# Reading a nanobody interface on ribosomal protein uL11

The surface this nanobody covers is mostly loops and short strands, edged by helices, with acidic side chains, methionines and exposed backbone on offer. It belongs to a protein containing the C-terminal domain of large ribosomal subunit protein uL11.

Target sequence: MPVIVTVDTDTKDFKVEIGTPTVAALIAKETGIEKGSKMPGKEMAGDISFDSLVKVARLKMPSLKVKSLKSAVKTVIGTCVSMGISIDGKNPKEVLAEIDSGKYDDYLEKAT

Starting nanobody: QVQLQESGGGLVQAGGSLRLSCAASGRSLSDYIMGWYRQAPGKEREFVATINYDGWAGYADSVKGRFTISRDNAKNTVYLQMNSLKPEDTAVYYCAAVLSHSNRPFRSPGSYDYWGQGTQVTVSS

Backbone model:
């Protein structure tokens, strides 16, 4: 669990928060790849469902500081590219293009 | 259901090449993630390669750069081109398939629902 420490230099106060797991850790949990294993970012290693990918995006939205679920989903897809994770069997770069074209806009709006 | 049959195995000298084929019947492979595994005597079944619908592939480190997985959905067939073969590549090679099942690690044999009977590859020095 990441730990976030915020320090106010004027008052010398600090705040300690427990952050959510990383995007990569959540994807690994959803796909069943081994914890502690490193996958080369250029080879296919596993698959995530689009629904599970959106679930990861929703969980990470506060940490990602994005204004839309669509933007959060695109960030998670980027991690899928680096981890070698397909999305419903498709190359994540293809899914990213489909999102940019608006094909998932209605789904993502209702999932917000 | 899907039935898988490997072919193309045989005896080859070190440094040689073989092309394995995995022909499917019963269902079209166009919706399936495909893989190749191998098992040497006394060893566990080992991941070799996997390929998705779009031709995006993954390989074991031990075969990377020497082996190429490919698919021809019109022929309902998956291939494994094996170049620069070594005695260590000697094994029974198995083709595997899973319908588009999300949330799976494709380098694990437990992720695949259908398996062929295998084809022997023997690499002599």
């Amino acid at each position: 669990m990441p730990v976030i420490v915020t320090v106010d230099t004027d008052t010398k106060d600090f705040k300690v928060e427990i952050g959510t797991p990383t995007v990569a850790a959540l994807i690994a949990k959803e796909t069943g790849i081994e914890k502690g294993s490193k996958m080369p970012g250029k080879e296919m290693a596993g698959d995530i469902s689009f629904d599970s990918l959106v679930k990861v995006a929703r969980l990470k939205m506060p940490s990602l500081k994005v204004k839309s679920l669509k933007s959060a989903v695109k960030t998670v897809i980027g991690t899928c590219v680096s981890m070698g994770i397909s999305i419903d069997g498709k190359n994540p770069k293809e899914v990213l293009a489909e999102i940019d074209s608006g094909k998932y806009d209605d789904y993502l709006e209702k999932a917000t | 259901q899907v039935q898988l049959q490997e072919s193309g195995g045989g005896l080859v000298q070190a440094g040689g090449s073989l092309r394995l084929s995995c022909a499917a019947s019963g269902r079209s492979l166009s919706d399936y993630i495909m893989g190749w595994y191998r098992q040497a005597p006394g060893k566990e079944r080992e991941f070799v390669a996997t390929i998705n619908y779009d031709g995006w592939a993954g390989y074991a480190d031990s075969v990377k750069g020497r082996f190429t997985i490919s698919r021809d959905n019109a022929k309902n067939t998956v291939y494994l081109q094996m170049n620069s073969l070594k005695p260590e590549d000697t094994a029974v090679y198995y083709c595997a398939a899973v319908l588009s099942h999300s949330n799976r690690p494709f380098r694990s044999p437990g992720s695949y629902d259908y398996w062929g009977q295998g084809t022997q590859v023997t690499v002599s020095s």

Residues are numbered sequentially along each chain, not by an antibody scheme. All structures and outcomes here come from computation, with nothing measured at the bench.

## 1. G58M

G58, in the nanobody's CDR2, only grazes target E43 and M44. What happens when it gains a methionine side chain?

The variant comes out behind the starting design in the prediction, with no reliable placement on the target. There may be too little room here, or the backbone may need glycine's flexibility.

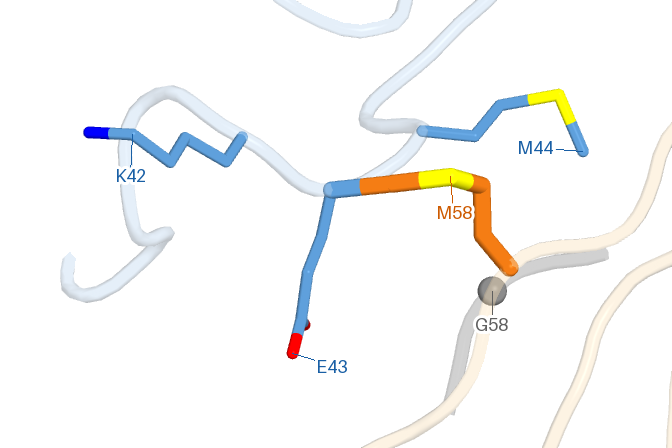
G58M beside target K42, E43 and M44, with the old side chain gray, the new one orange and target residues blue. These views use one predicted model apiece and draw its polar contacts as dashes; the description keeps to bonds found in a majority of the models.

## 2. F106N

In CDR3, F106 lies along target M44, A45, G46 and D47, and its backbone hydrogen-bonds to that of A45. How does a small polar asparagine fare there?

It comes out behind, and its contacts are uncertain. Asparagine probably offers too little nonpolar surface to cover this stretch.

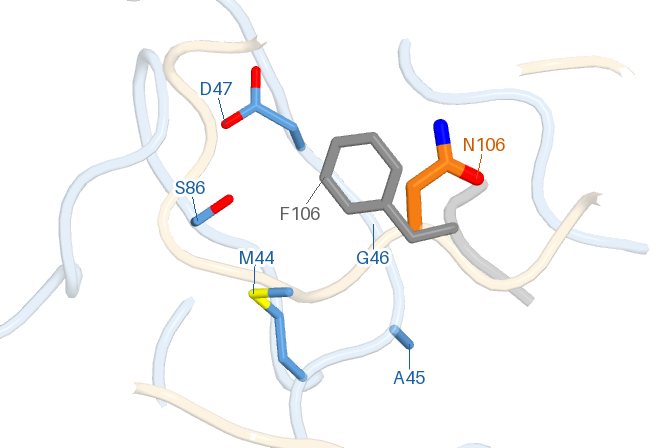
F106N, laid onto the earlier design's pose, with target M44, A45, G46 and D47.

## 3. R107K

R107 of CDR3 rests against target M39, forms a salt bridge with E43 and hydrogen-bonds to the M44 backbone. What does lysine, with the same charge, do in its place?

The prediction puts it behind, without a dependable binding geometry. Charge alone seems insufficient, perhaps because arginine's broad guanidinium group can serve several partners at once.

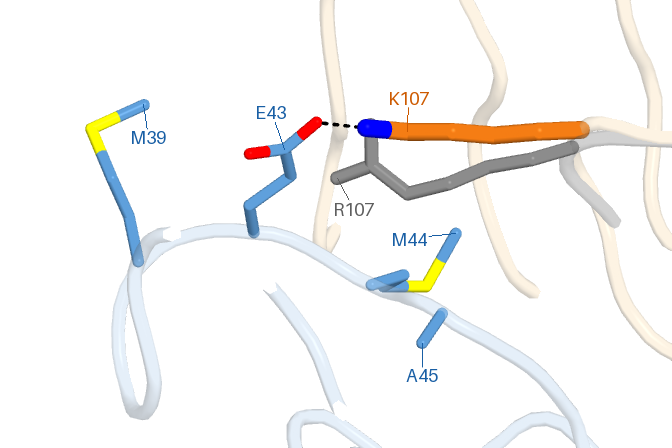
R107K with target M39, E43, M44 and A45.

## 4. D54G

D54, in CDR2, hydrogen-bonds to the backbone of target N91 but sits near E94, another negative charge. Where does the balance fall when glycine removes both features?

The variant comes out behind, and the model cannot place it with confidence. The hydrogen bond may be worth more than the repulsion costs, or glycine may loosen the loop.

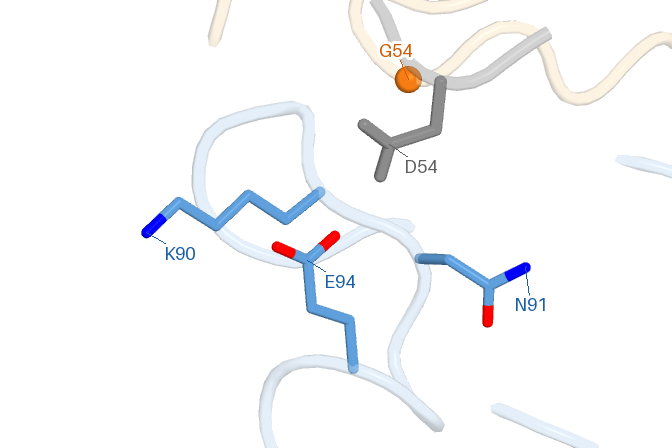
D54G, laid onto the earlier design's pose, near target K90, N91 and E94.

## 5. N52K

N52 of CDR2 touches target M44 and hydrogen-bonds to the G89 backbone. How does a long, positively charged lysine compare?

Lysine comes out behind in the prediction, leaving no trustworthy contacts to inspect. A plausible reading is that the space beside target M44 suits neither its length nor its charge.

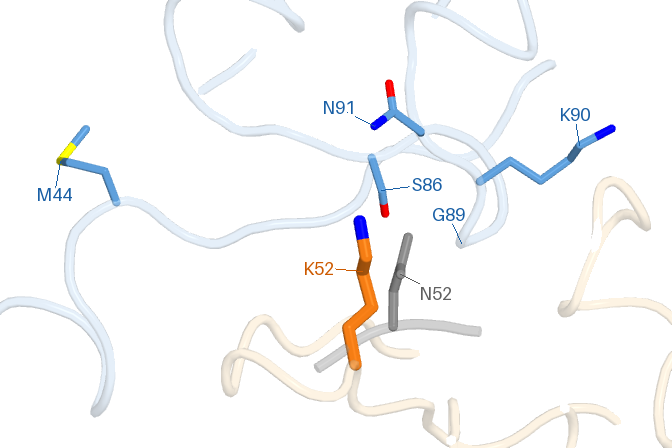
N52K with target M44, S86 and G89.

## 6. P105Q

P105, in CDR3, sits against target G32 and I33. What follows when its rigid ring gives way to glutamine?

The variant comes out about level, so the starting design stays. Q105 keeps that packing and adds a backbone hydrogen bond to target T31, while the nanobody's own I33 reaches target M44. However, nanobody K64 and R107 lose their salt bridges to target E43, and R107 leaves target M39. Gains and losses may cancel.

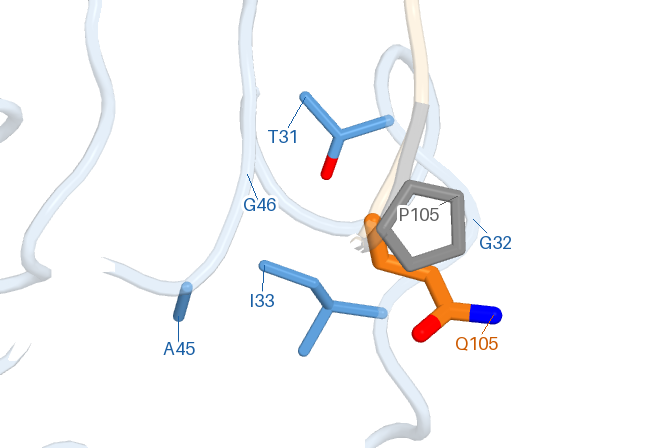
P105Q beside target T31, G32 and I33.

## 7. N52S

Back at nanobody N52, which touches target M44 and bonds to the G89 backbone, what does a shorter polar serine do?

The prediction is roughly a tie, and the replacement is not kept. S52 still touches M44 but gives up the G89 bond. Nanobody H101 gains contacts with target D47 and S49, which may compensate.

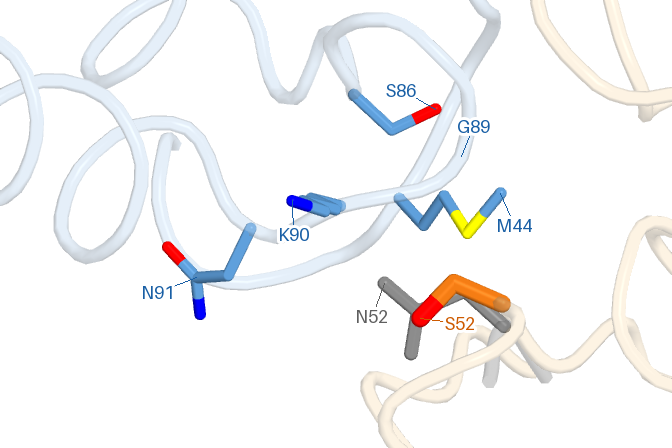
N52S with target M44, S86 and G89.

## 8. R107L

Nanobody R107 combines packing against target M39 with polar bonds to E43 and the M44 backbone. How does a purely nonpolar leucine serve?

It comes out behind, with no convincing modelled complex. Leucine's side chain can form neither polar bond. Taken with lysine, this suggests that the site needs arginine's reach, charge and hydrogen bonding together.

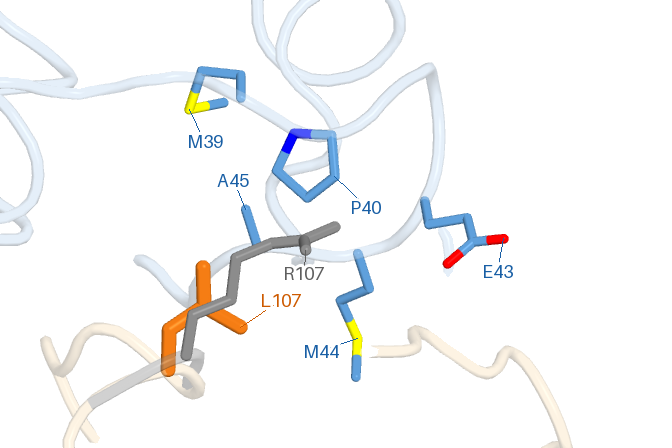
R107L with target M39, P40, E43 and M44.

## 9. F106L

Nanobody F106 covers the target from M44 to D47. What if its aromatic ring becomes a branched leucine?

This variant comes out ahead in the prediction and becomes the best design so far. L106 keeps the same packing partners and the backbone bond to target A45. Nanobody H101 gains a backbone hydrogen bond to target D47, while R107 loses touch with target M39. Given the asparagine result, the site seems to need nonpolar surface, and leucine may supply it with an easier fit.

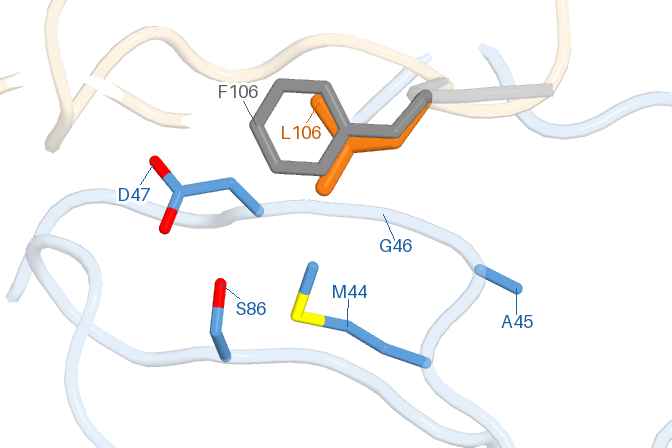
F106L against target M44, A45, G46 and D47.

## 10. Y53T

With L106 in place, Y53 of CDR2 leans on target G89 and K90. How does the much smaller threonine compare?

Threonine comes out ahead and is carried forward. T53 stays against G89 and hydrogen-bonds to its backbone through both main chain and side chain, while nanobody D54 now touches target K90. A hydroxyl held close to the main chain probably matches this exposed loop better than a large ring does.

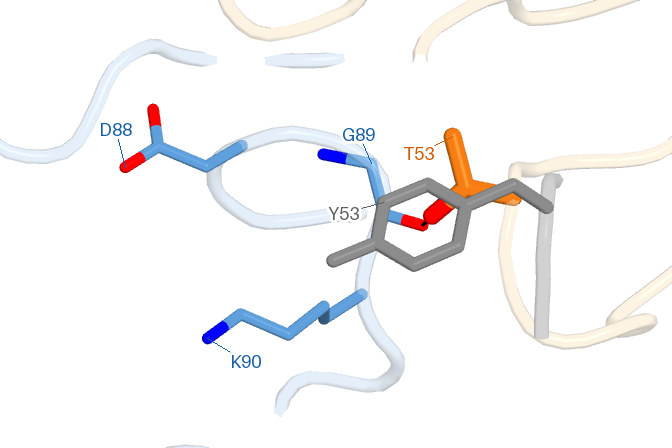
Y53T beside target D88, G89 and K90.

## 11. N103L

N103, in CDR3, pairs its backbone with that of target D47 and hydrogen-bonds to target S49 and S52. What happens with leucine, similar in size but nonpolar?

The prediction puts the variant far behind the best design so far, and its placement is unreliable. Leucine cannot reproduce the amide's hydrogen bonds, which likely anchor CDR3 at the end of this target strand.

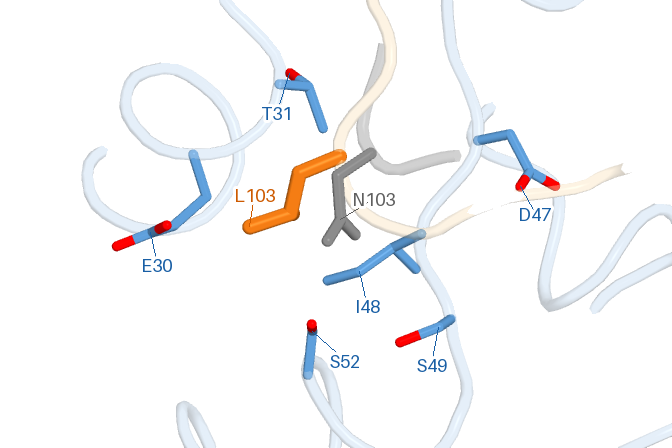
N103L with target D47, I48, S49 and S52.

## 12. H101G

H101 of CDR3 touches target S49 and D88, and its backbone hydrogen-bonds to D47. What comes of removing its side chain altogether?

Glycine comes out far ahead in the prediction and joins L106 and T53. The D47 bond survives, and neighbouring nanobody S100 now rests on target D88 and bonds to its backbone, although R107 loses contact with target A45. Shedding the ring, or gaining flexibility, may let the loop settle closer.

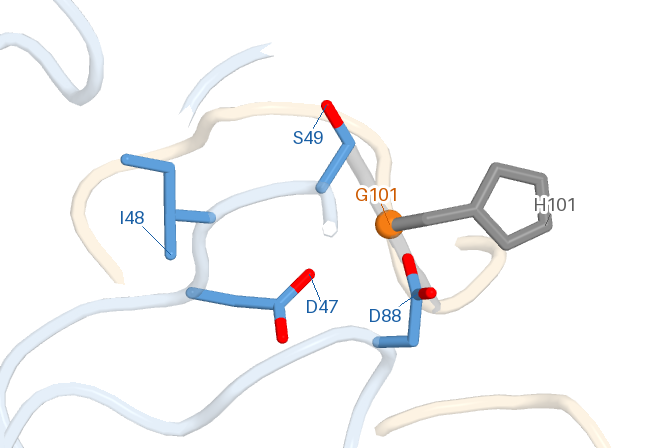
H101G near target D47, S49 and D88.

## 13. N52S

In the design carrying T53, G101 and L106, nanobody N52 touches target M44 and G89 and bonds to the G89 backbone. How does serine fare in this setting?

Now it comes out ahead and is kept. S52 touches only M44, but its surroundings shift: nanobody I33 meets target M44, and nanobody A57 pairs with the M44 backbone. Nanobody D54 settles against target N91 and is no longer close to E94, while K64 loses its salt bridge to target E43. Serine's effect appears to depend on context, perhaps because T53 now holds the target's G89 backbone itself.

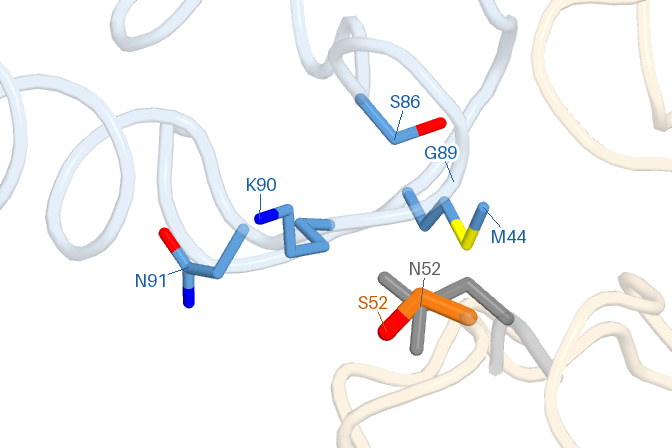
N52S with target M44, G89, K90 and N91.

## 14. W56R

W56, in CDR2, spreads across target K42 to M44, G84 to S86, N91 and P92, and hydrogen-bonds to the K42 backbone. What does arginine, also large but charged, make of this site?

It comes out far behind, with no credible arrangement on the target. A flexible, charged chain probably cannot stand in for the broad ring face.

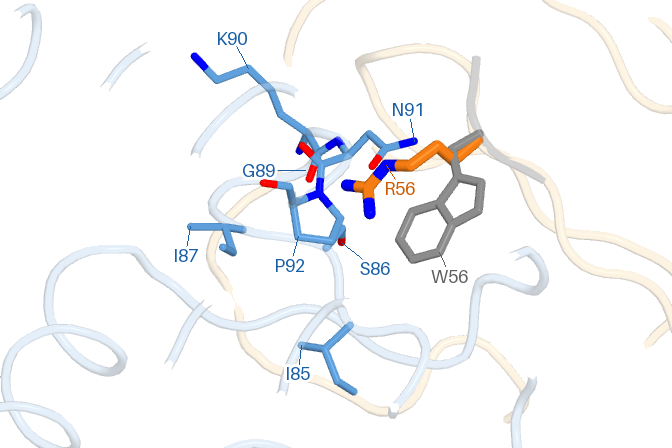
W56R, laid onto the earlier design's pose, with target I85, S86, N91 and P92.

## 15. W56Y

Nanobody W56 spans the target from the M44 loop across to P92. How does tyrosine, a smaller aromatic, compare?

The two come out about even, and tryptophan stays. Y56 keeps the bond to target K42 and the packing against M44, G84, N91 and P92. Nanobody K64 regains its salt bridge to target E43, while R107 leaves target M39. An aromatic ring with a hydrogen-bond donor appears to be enough.

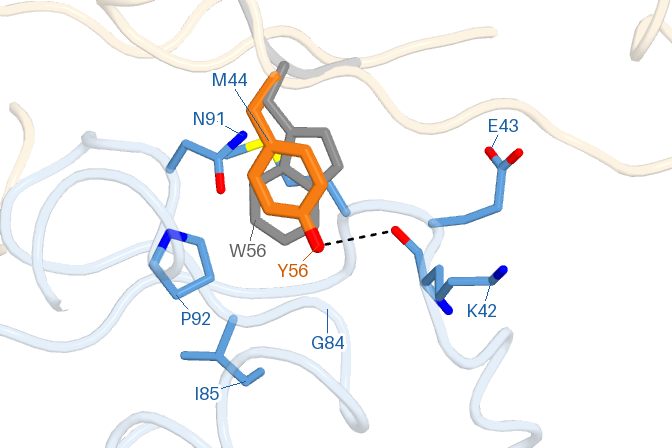
W56Y among target K42, M44, G84, N91 and P92.

## 16. I33K

The nanobody's I33, in CDR1, touches target M44, D47 and G89. What happens when lysine brings a positive charge here?

The variant comes out far behind in the prediction. K33 does form a salt bridge with target D47 and a hydrogen bond to S86, but it abandons M44. Hydrogen bonds from nanobody W56, A57 and S102 to target K42, M44 and D47, respectively, also disappear. The new charge pair seems a poor trade for the surrounding fit.

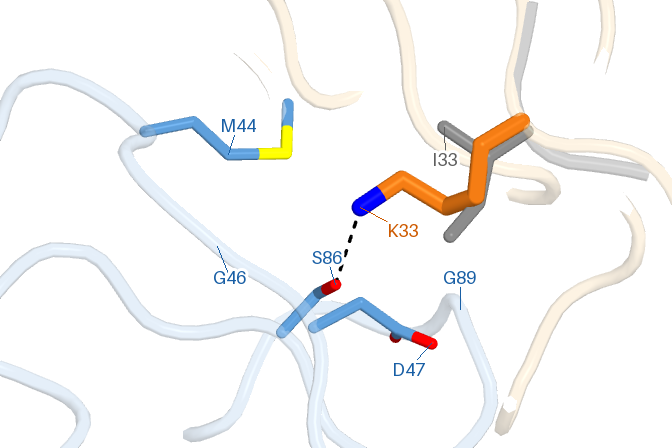
Nanobody I33K with target M44, D47, S86 and G89.

## The resulting design and what the target wants

The best design overall carries N52S, Y53T, H101G and F106L. It comes out far ahead of the start in the prediction, with a confidently modelled interface.

Final nanobody: QVQLQESGGGLVQAGGSLRLSCAASGRSLSDYIMGWYRQAPGKEREFVATISTDGWAGYADSVKGRFTISRDNAKNTVYLQMNSLKPEDTAVYYCAAVLSGSNRPLRSPGSYDYWGQGTQVTVSS

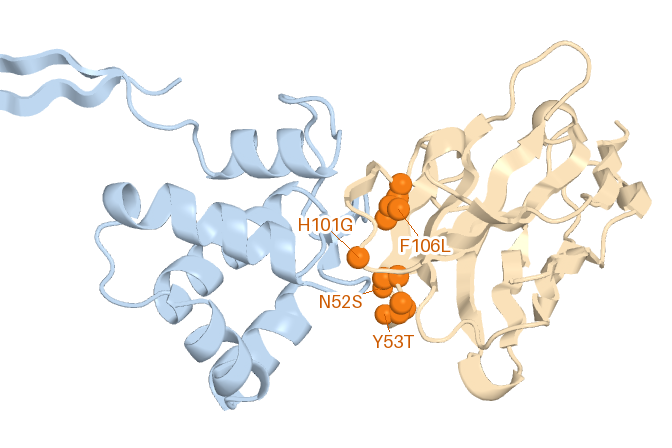
The final complex, with the target pale blue, the nanobody pale orange and side chains that differ from the start as orange spheres.

The predictions favor a binder that surrounds target M44 with uncharged side chains and lies close enough to bond with exposed backbone. On the nanobody, that means nonpolar residues at 33 and 106 and an aromatic ring at 56. They also favor keeping its polar anchors: N103 at target S49 and S52, R107 at target E43 and M44, and D54 at target N91.

Small residues are preferred around these anchors, with serine at 52, threonine at 53 and glycine at 58 and 101, while 105 tolerates proline or glutamine. The predictions advise against long positive side chains at 33, 52 and 56, bulk at 58, a small polar residue at 106, and stripping the anchors of their hydrogen-bonding groups.